Client: The target is a STAS/SEC14 domain-containing protein from Gammaproteobacteria.

Target sequence: MEVTTQWQDNCLTVPVNTSNGSNSLYETLTEAHTVASSQSAKEGWATIFQINEETTISSIDHLSSLFDFETWAKNKGCVSLAIVMPEAMLDNYEAITPLLQLMHKRARVFFNLEDAQQWSIEMKQARRRELLH

Starting minibinder: MSRNARIVEALAGPEAAEAFEEYAEAAREYAELRKKGKSPESERTRKRLREKGREVGRVVREVLEANN

Here is the predicted structure of the unmutated complex.
């Protein structure tokens, strides 16, 4: 598994691992910002966060960082946010999903990468249809 | 009140913000206990975390449905 943020097919895939002292959530999101900014992407790209099983995303500081990143990404043409949630975080699912949707209506939680990727394709395609009409 | 709780209050009202603060406190407590490994205390805190998360979900989902 890659330990760095990747851009492929107008999709930014961000591996989040806060158990590593060198990859705090703030540092991870700063790298994601840098990678996305270096692309010549236009309207209609998507973001996927892959959360590892050792990550704790329950702290209030983590929510602020995620909110700030998503606000920036949306202003730069990002049309969706998918979060791939590991089994270890099932205890947080009941709260995280509605909170994400309250803050960003095009956010959704998934339990595997393939479903997140397919949904992201659908969101990019929907935006393309909007721009043609 | 925390920055995130103020955001939740603005979007979903004071009941949601209060539920969020209780959830956030439980989440921080569980994370600290879990650093020491799995224990009966961490499992009791995990159960409380799930209960607080459900309450956040309940309150916030009502707002989301009203904004449908």

Consultant: All structures here, and all verdicts on whether a change helps, harms or preserves binding, are computed rather than measured.

Client: The first trial is V56F, in the binder's third helix, where valine rests against the target's A95 and L99. What happens?

Consultant: Predicted binding is about the same, so the starting design stays. The phenylalanine touches the same two residues, suggesting that there is room for a ring here. Elsewhere, binder N4 trades some packing for hydrogen bonds to the target backbone, and binder F20 loses target L99.

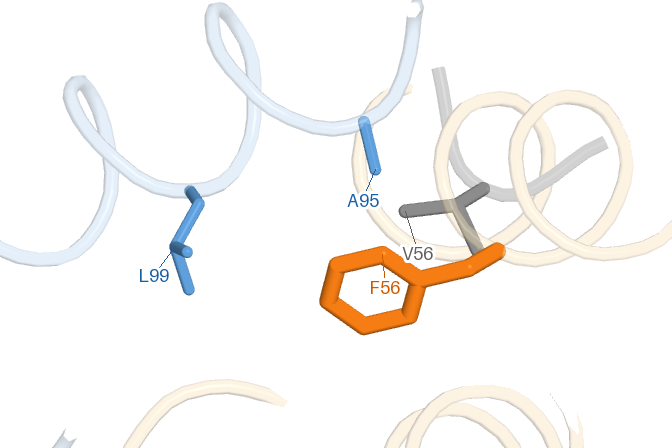
V56F beside target A95 and L99, with the old side chain gray, the new one orange and target residues blue. Each close-up shows one of several predicted models, with close polar atoms joined by dashes; the text counts only contacts that most of the models share.

Client: One turn along, binder V60 sits against target P98 and L102. What does V60E do?

Consultant: The modelled interface deteriorates sharply, and the variant cannot be placed reliably on the target. A likely reason is the cost of burying a charge against nonpolar side chains. Valine stays.

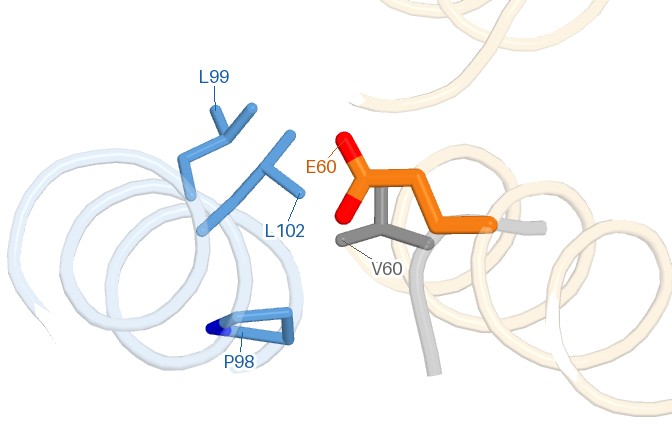
V60E overlaid on the earlier design's pose, with target P98, L99 and L102.

Client: And A27L/A31N/R50Y? In the binder's second helix, A27 touches target S58 and A31 grazes target T56. In the third, R50 forms a salt bridge with target D91.

Consultant: This variant is predicted to bind far more weakly and is dropped. No dependable complex emerges. Tyrosine cannot replace the charge pairing with D91, which may matter, but the three effects cannot be separated.

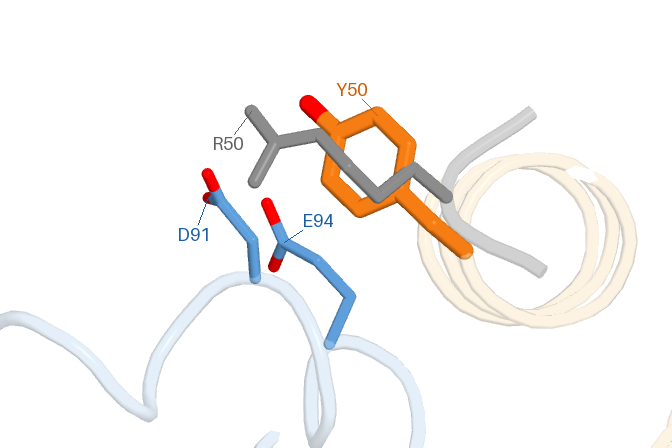
R50Y with target D91 and E94.

Client: Binder L64, late in the third helix, contacts target P98, Q101 and L102. How does L64M fare?

Consultant: The modelled interface deteriorates, so leucine is kept. The new contacts are uncertain, though branched leucine may fit this patch better than the more flexible methionine.

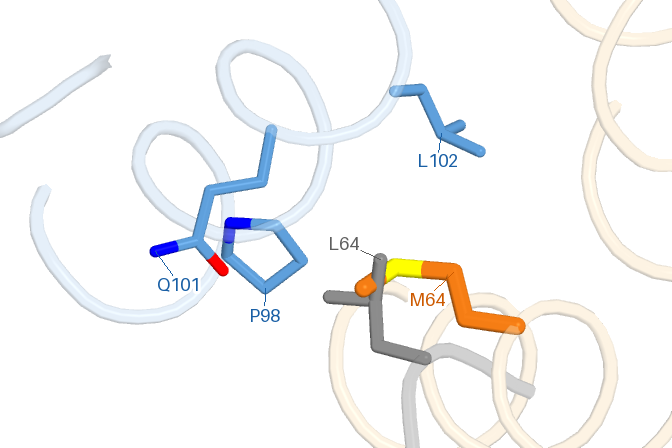
L64M near target P98, Q101 and L102.

Client: What about N4Q/F20Y/L64F? Besides changing that leucine, it alters first-helix N4, which touches target I60, L63 and S64 and hydrogen-bonds to the I60 backbone, and second-helix F20, which meets target I60, L63 and L99.

Consultant: It is predicted to bind more weakly and is set aside, with its placement unresolved. Tyrosine's hydroxyl could be unwelcome among those hydrophobic residues, but either of the other substitutions could be responsible.

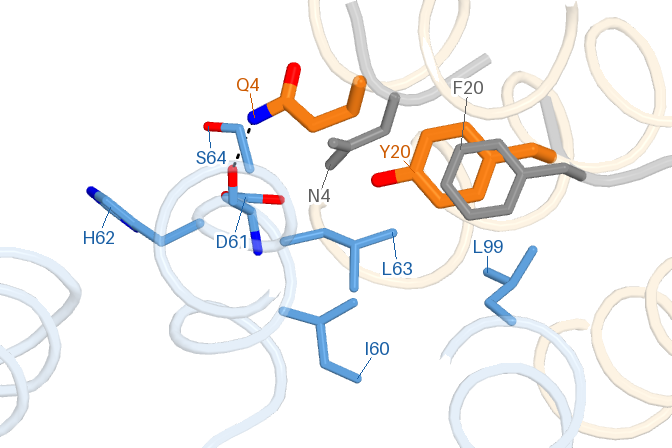
N4Q and F20Y among target I60, L63, S64 and L99.

Client: Next is R3Q/L11A/Y23F. In the binder's first helix, R3 hydrogen-bonds to target S64 and pairs with target D68, while L11 touches target L102. Second-helix Y23 lies against target A95.

Consultant: The modelled interface deteriorates, and none of these is retained. Without a trustworthy bound structure, I can only suggest that losing a charge, a hydrophobic contact or a hydroxyl contributes.

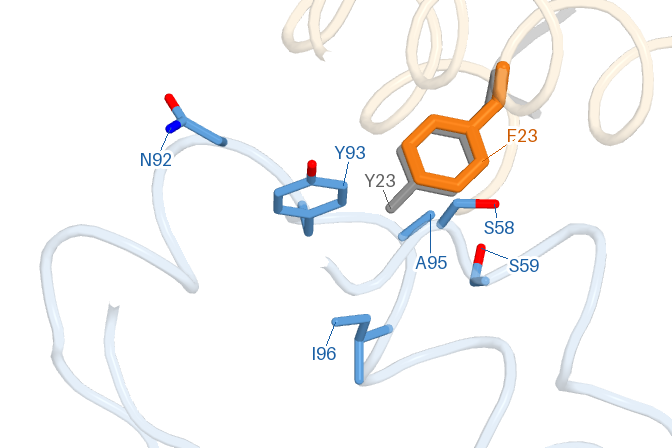
Y23F with target residues including S58, N92 and A95.

Client: R3H/I7L/L64Q revisits two binder positions and adds first-helix I7, which leans on target F67. What is the result?

Consultant: It is predicted to bind more weakly and is discarded. Its position on the target is unclear. Glutamine would bring a polar amide beside target P98 and L102, a plausible cost that this trial does not isolate.

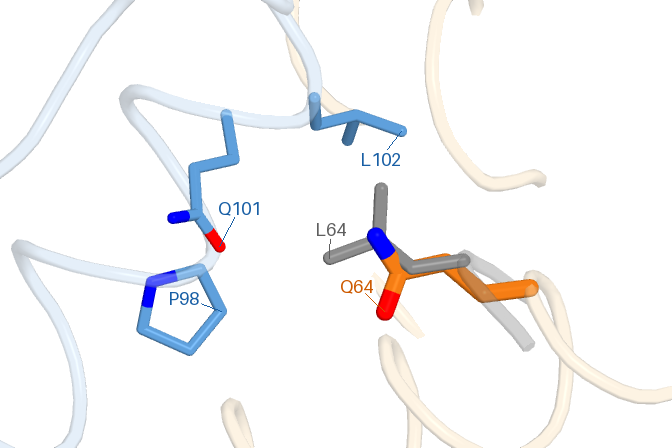
L64Q overlaid on the earlier design's pose, with target P98, Q101 and L102.

Client: What if Y23F/L64F is made as a pair, changing the binder's contacts with target A95 and the patch around target P98?

Consultant: The modelled interface deteriorates greatly, leaving no reliable arrangement to inspect. Every variant replacing binder L64 has lost ground, which suggests a preference for leucine's shape, although only L64M tests it alone. The starting design remains the best design so far.

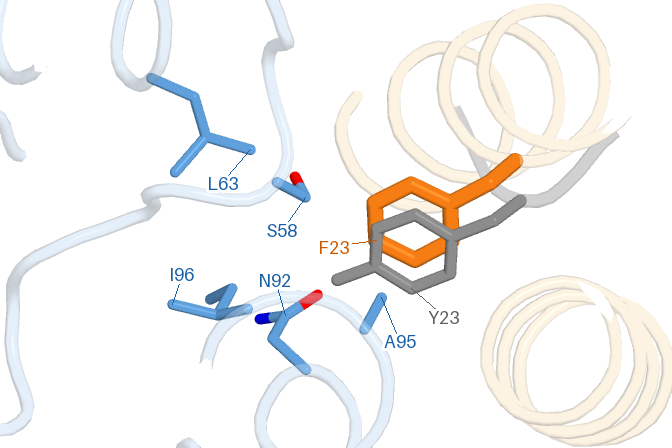
Y23F with target residues including L63, A95 and I96.

Client: Then comes N4A/G57A. Binder N4 has that hydrogen bond to the target's I60 backbone, and third-helix G57 only brushes target E94 and P98.

Consultant: The modelled interface improves, making this the best design so far. Binder A4 nestles against target S64 and F67, and its backbone hydrogen-bonds to S64. Binder A57 makes only glancing contact. Alanine favors helices more than asparagine or glycine does, so either substitution might steady the binder. The gain comes even though binder F20 loses target I60 and binder R50 loses its salt bridge.

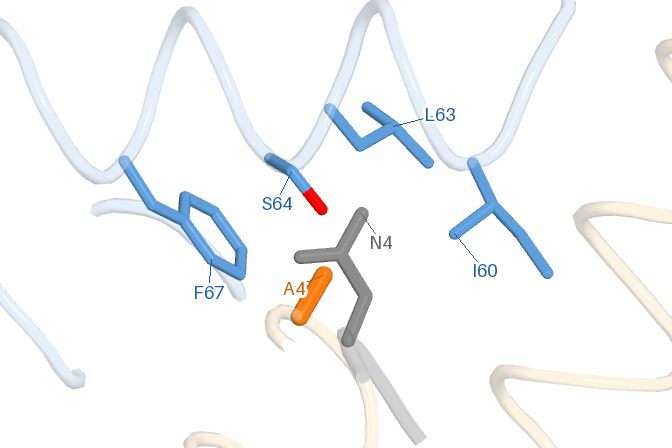
N4A beside target I60, L63, S64 and F67.

Client: On that background, what does V8I do? This first-helix valine just reaches target F67 and L99.

Consultant: The modelled interface holds about level, and valine stays. Isoleucine makes fuller contact with both residues, but that brings no clear benefit.

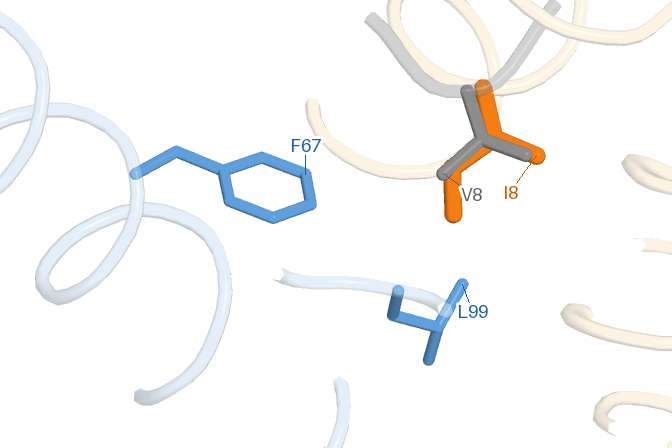
V8I with target F67 and L99.

Client: Binder G53, in the third helix, lightly touches target A95. How about G53V?

Consultant: The variant is predicted to bind much more weakly, so glycine remains. No convincing complex is found. The helix probably passes too close to the target here to admit a branched side chain.

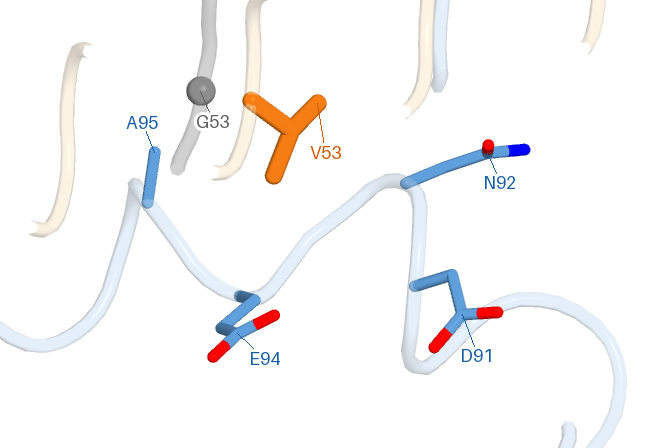
G53V near target D91, N92, E94 and A95.

Client: And R3H alone, where the binder's arginine now forms a salt bridge with target D68?

Consultant: Predicted binding hardly changes, and arginine is kept. Histidine hydrogen-bonds to D68, so one polar interaction seems able to stand in for another.

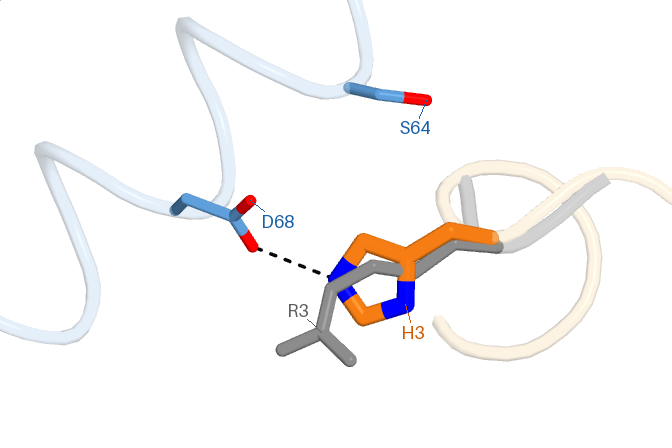
R3H with target S64 and D68.

Client: Binder L49, in the third helix, skims target N92. What comes of L49F?

Consultant: It is predicted to bind more tightly and becomes the best design so far. The ring lies against target I57 and N92, apparently filling space that leucine leaves open. Contacts shift elsewhere too: binder Y23 and A27 now meet target I60, while binder S2 and A24 lose it.

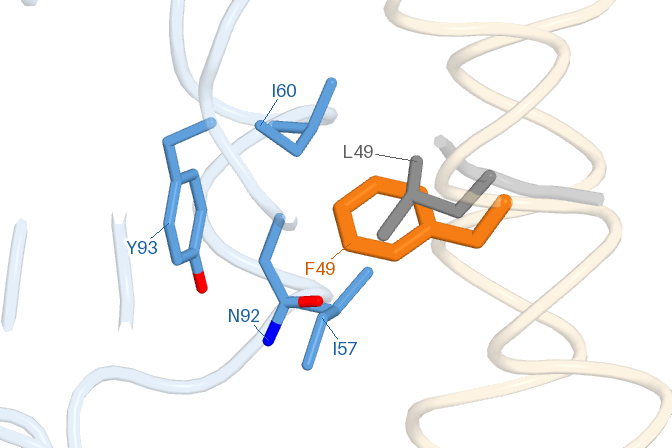
L49F among target I57, I60, N92 and Y93.

Client: What about A12I/A27W/G53M? Binder A12, in the first helix, touches target L102, binder A27 meets target I57 and I60, and binder G53 grazes target A95.

Consultant: The modelled interface deteriorates severely, and all three are dropped. There is no credible bound arrangement. Each substitution enlarges a small residue facing the target, so crowding is a reasonable guess, consistent with G53V.

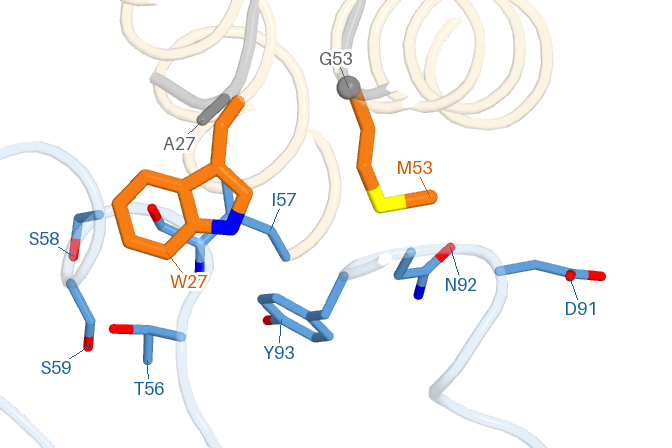
A27W and G53M overlaid on the earlier design's pose, with target residues including I57, S58, D91 and N92.

Client: Binder A57 sits at the edge of contact with target E94, A95 and P98. What does A57I give?

Consultant: This one is predicted to bind more weakly, so alanine stays. Isoleucine does press against E94 and A95, but binder R3, A27 and R28 lose contact with target S64, I60 and D61, respectively. The extra bulk may nudge the binder out of position.

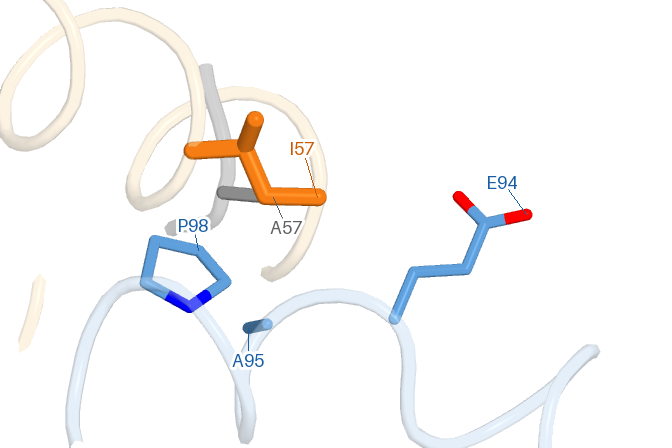
A57I beside target E94, A95 and P98.

Client: And F49E, replacing the binder's ring against target I57 and N92?

Consultant: The modelled interface deteriorates by a wide margin, and phenylalanine is retained. Glutamate finds no lasting partner, and binder Y23 and A27 lose target I60. Together with L49F, this suggests that the site rewards nonpolar bulk.

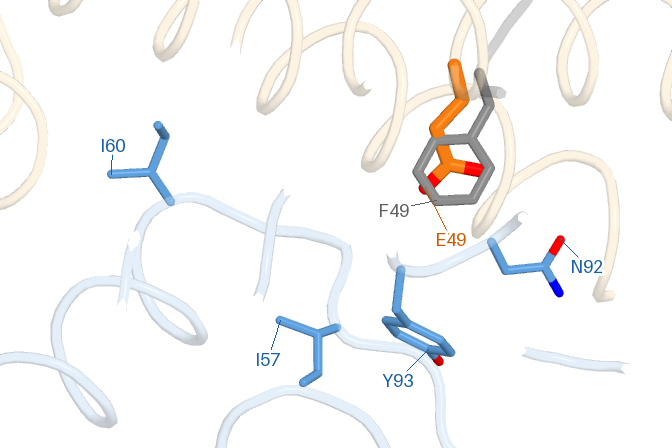
F49E with target I57, I60, N92 and Y93.

Client: How does V8I/L11K/V56F fare? At this point binder V8 touches target F67, binder L11 touches target L102 and M103, and binder V56 touches target A95 and L99.

Consultant: The modelled interface improves, and this is now the best design so far. Binder I8 and K11 both contact target F67 and L102, and binder F56 spans target A95, P98 and L99. The lysine also hydrogen-bonds to the L102 backbone, though it sits near the like charge of target K74. Its long chain may supply packing as well as a polar tip. Meanwhile, binder A12 and L64 lose L102. V8I and V56F are each neutral alone on earlier backgrounds, but L11K is not isolated, so the credit goes to the combination.

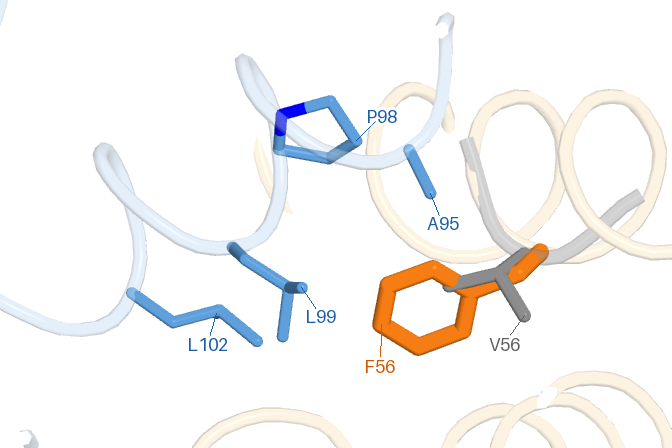
V56F with target A95, P98, L99 and L102.

Client: What of E32K/S39T? Binder E32 is in the second helix and S39 is in a loop, and neither keeps contact with the target.

Consultant: Predicted binding is essentially unchanged, so the pair is not adopted. The new residues do not engage the target either, which probably explains the result.

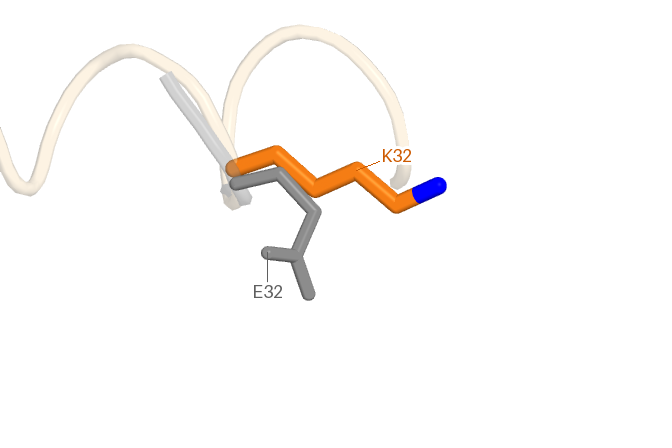
E32K, with no target residue near enough to be drawn.

Client: And K11I/Y30N/R46H? Binder K11 has the contacts just described, second-helix Y30 rests on target I57, and third-helix R46 touches and hydrogen-bonds to target N92.

Consultant: It is predicted to bind far more weakly and is rejected. The isoleucine only grazes target L102, the asparagine has no steady partner, and the histidine scarcely reaches N92. Shorter side chains seem to give up contacts on all three helices, though their individual costs are unknown.

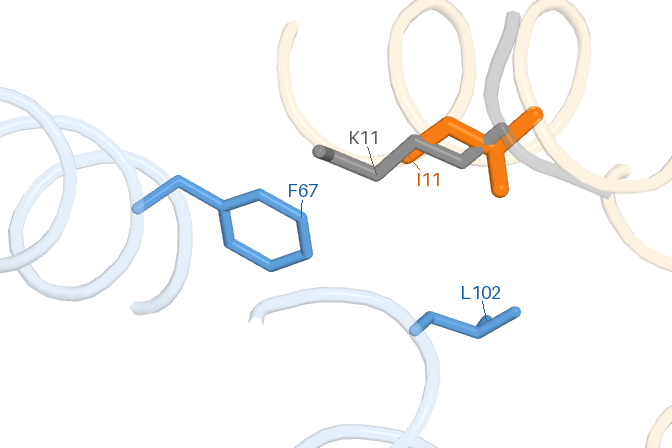
K11I beside target F67 and L102.

Client: Which design is best overall?

Consultant: The one carrying N4A/V8I/L11K/L49F/V56F/G57A. It is predicted to bind far more tightly than the start, and its interface is modelled with confidence.

Final sequence: MSRAARIIEAKAGPEAAEAFEEYAEAAREYAELRKKGKSPESERTRKRFREKGREFARVVREVLEANN

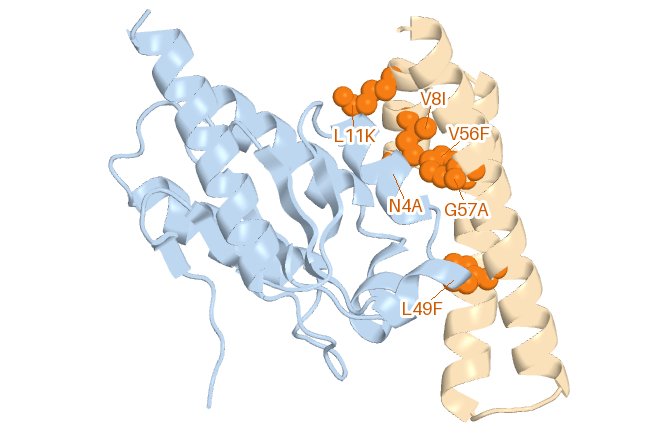
The whole final complex, with the target pale blue, the binder pale orange and side chains that differ from the start as orange spheres.

Client: So what does this target want from a binder?

Consultant: The predictions favor a largely nonpolar face spread over three helices. Binder I7, I8 and K11 cover target F67, and binder F20 meets target I60, L63 and L99. Binder F56 and V60 together cover target A95, P98, L99 and L102. The clearest single gain is an aromatic ring at binder position 49, against target I57 and N92. Leucine is preferred at binder position 64, while position 8 accepts valine or isoleucine and position 56 valine or phenylalanine.

Small residues are favored at close approaches: glycine at binder position 53, and alanine at 4 and 57, whose benefit is seen only as a pair. Around this core, binder K11 and R46 supply hydrogen bonds, and binder arginines 3, 28, 34, 50 and 54 pair with acidic target residues. Most of those polar contacts are not tested individually, and histidine serves about as well at position 3.

The predictions argue against glutamate at binder positions 49 and 60, added bulk at 53 and 57, and shortening 11, 30 and 46 together. They favor a larger side chain only where there appears to be room for it without disturbing the rest of the interface.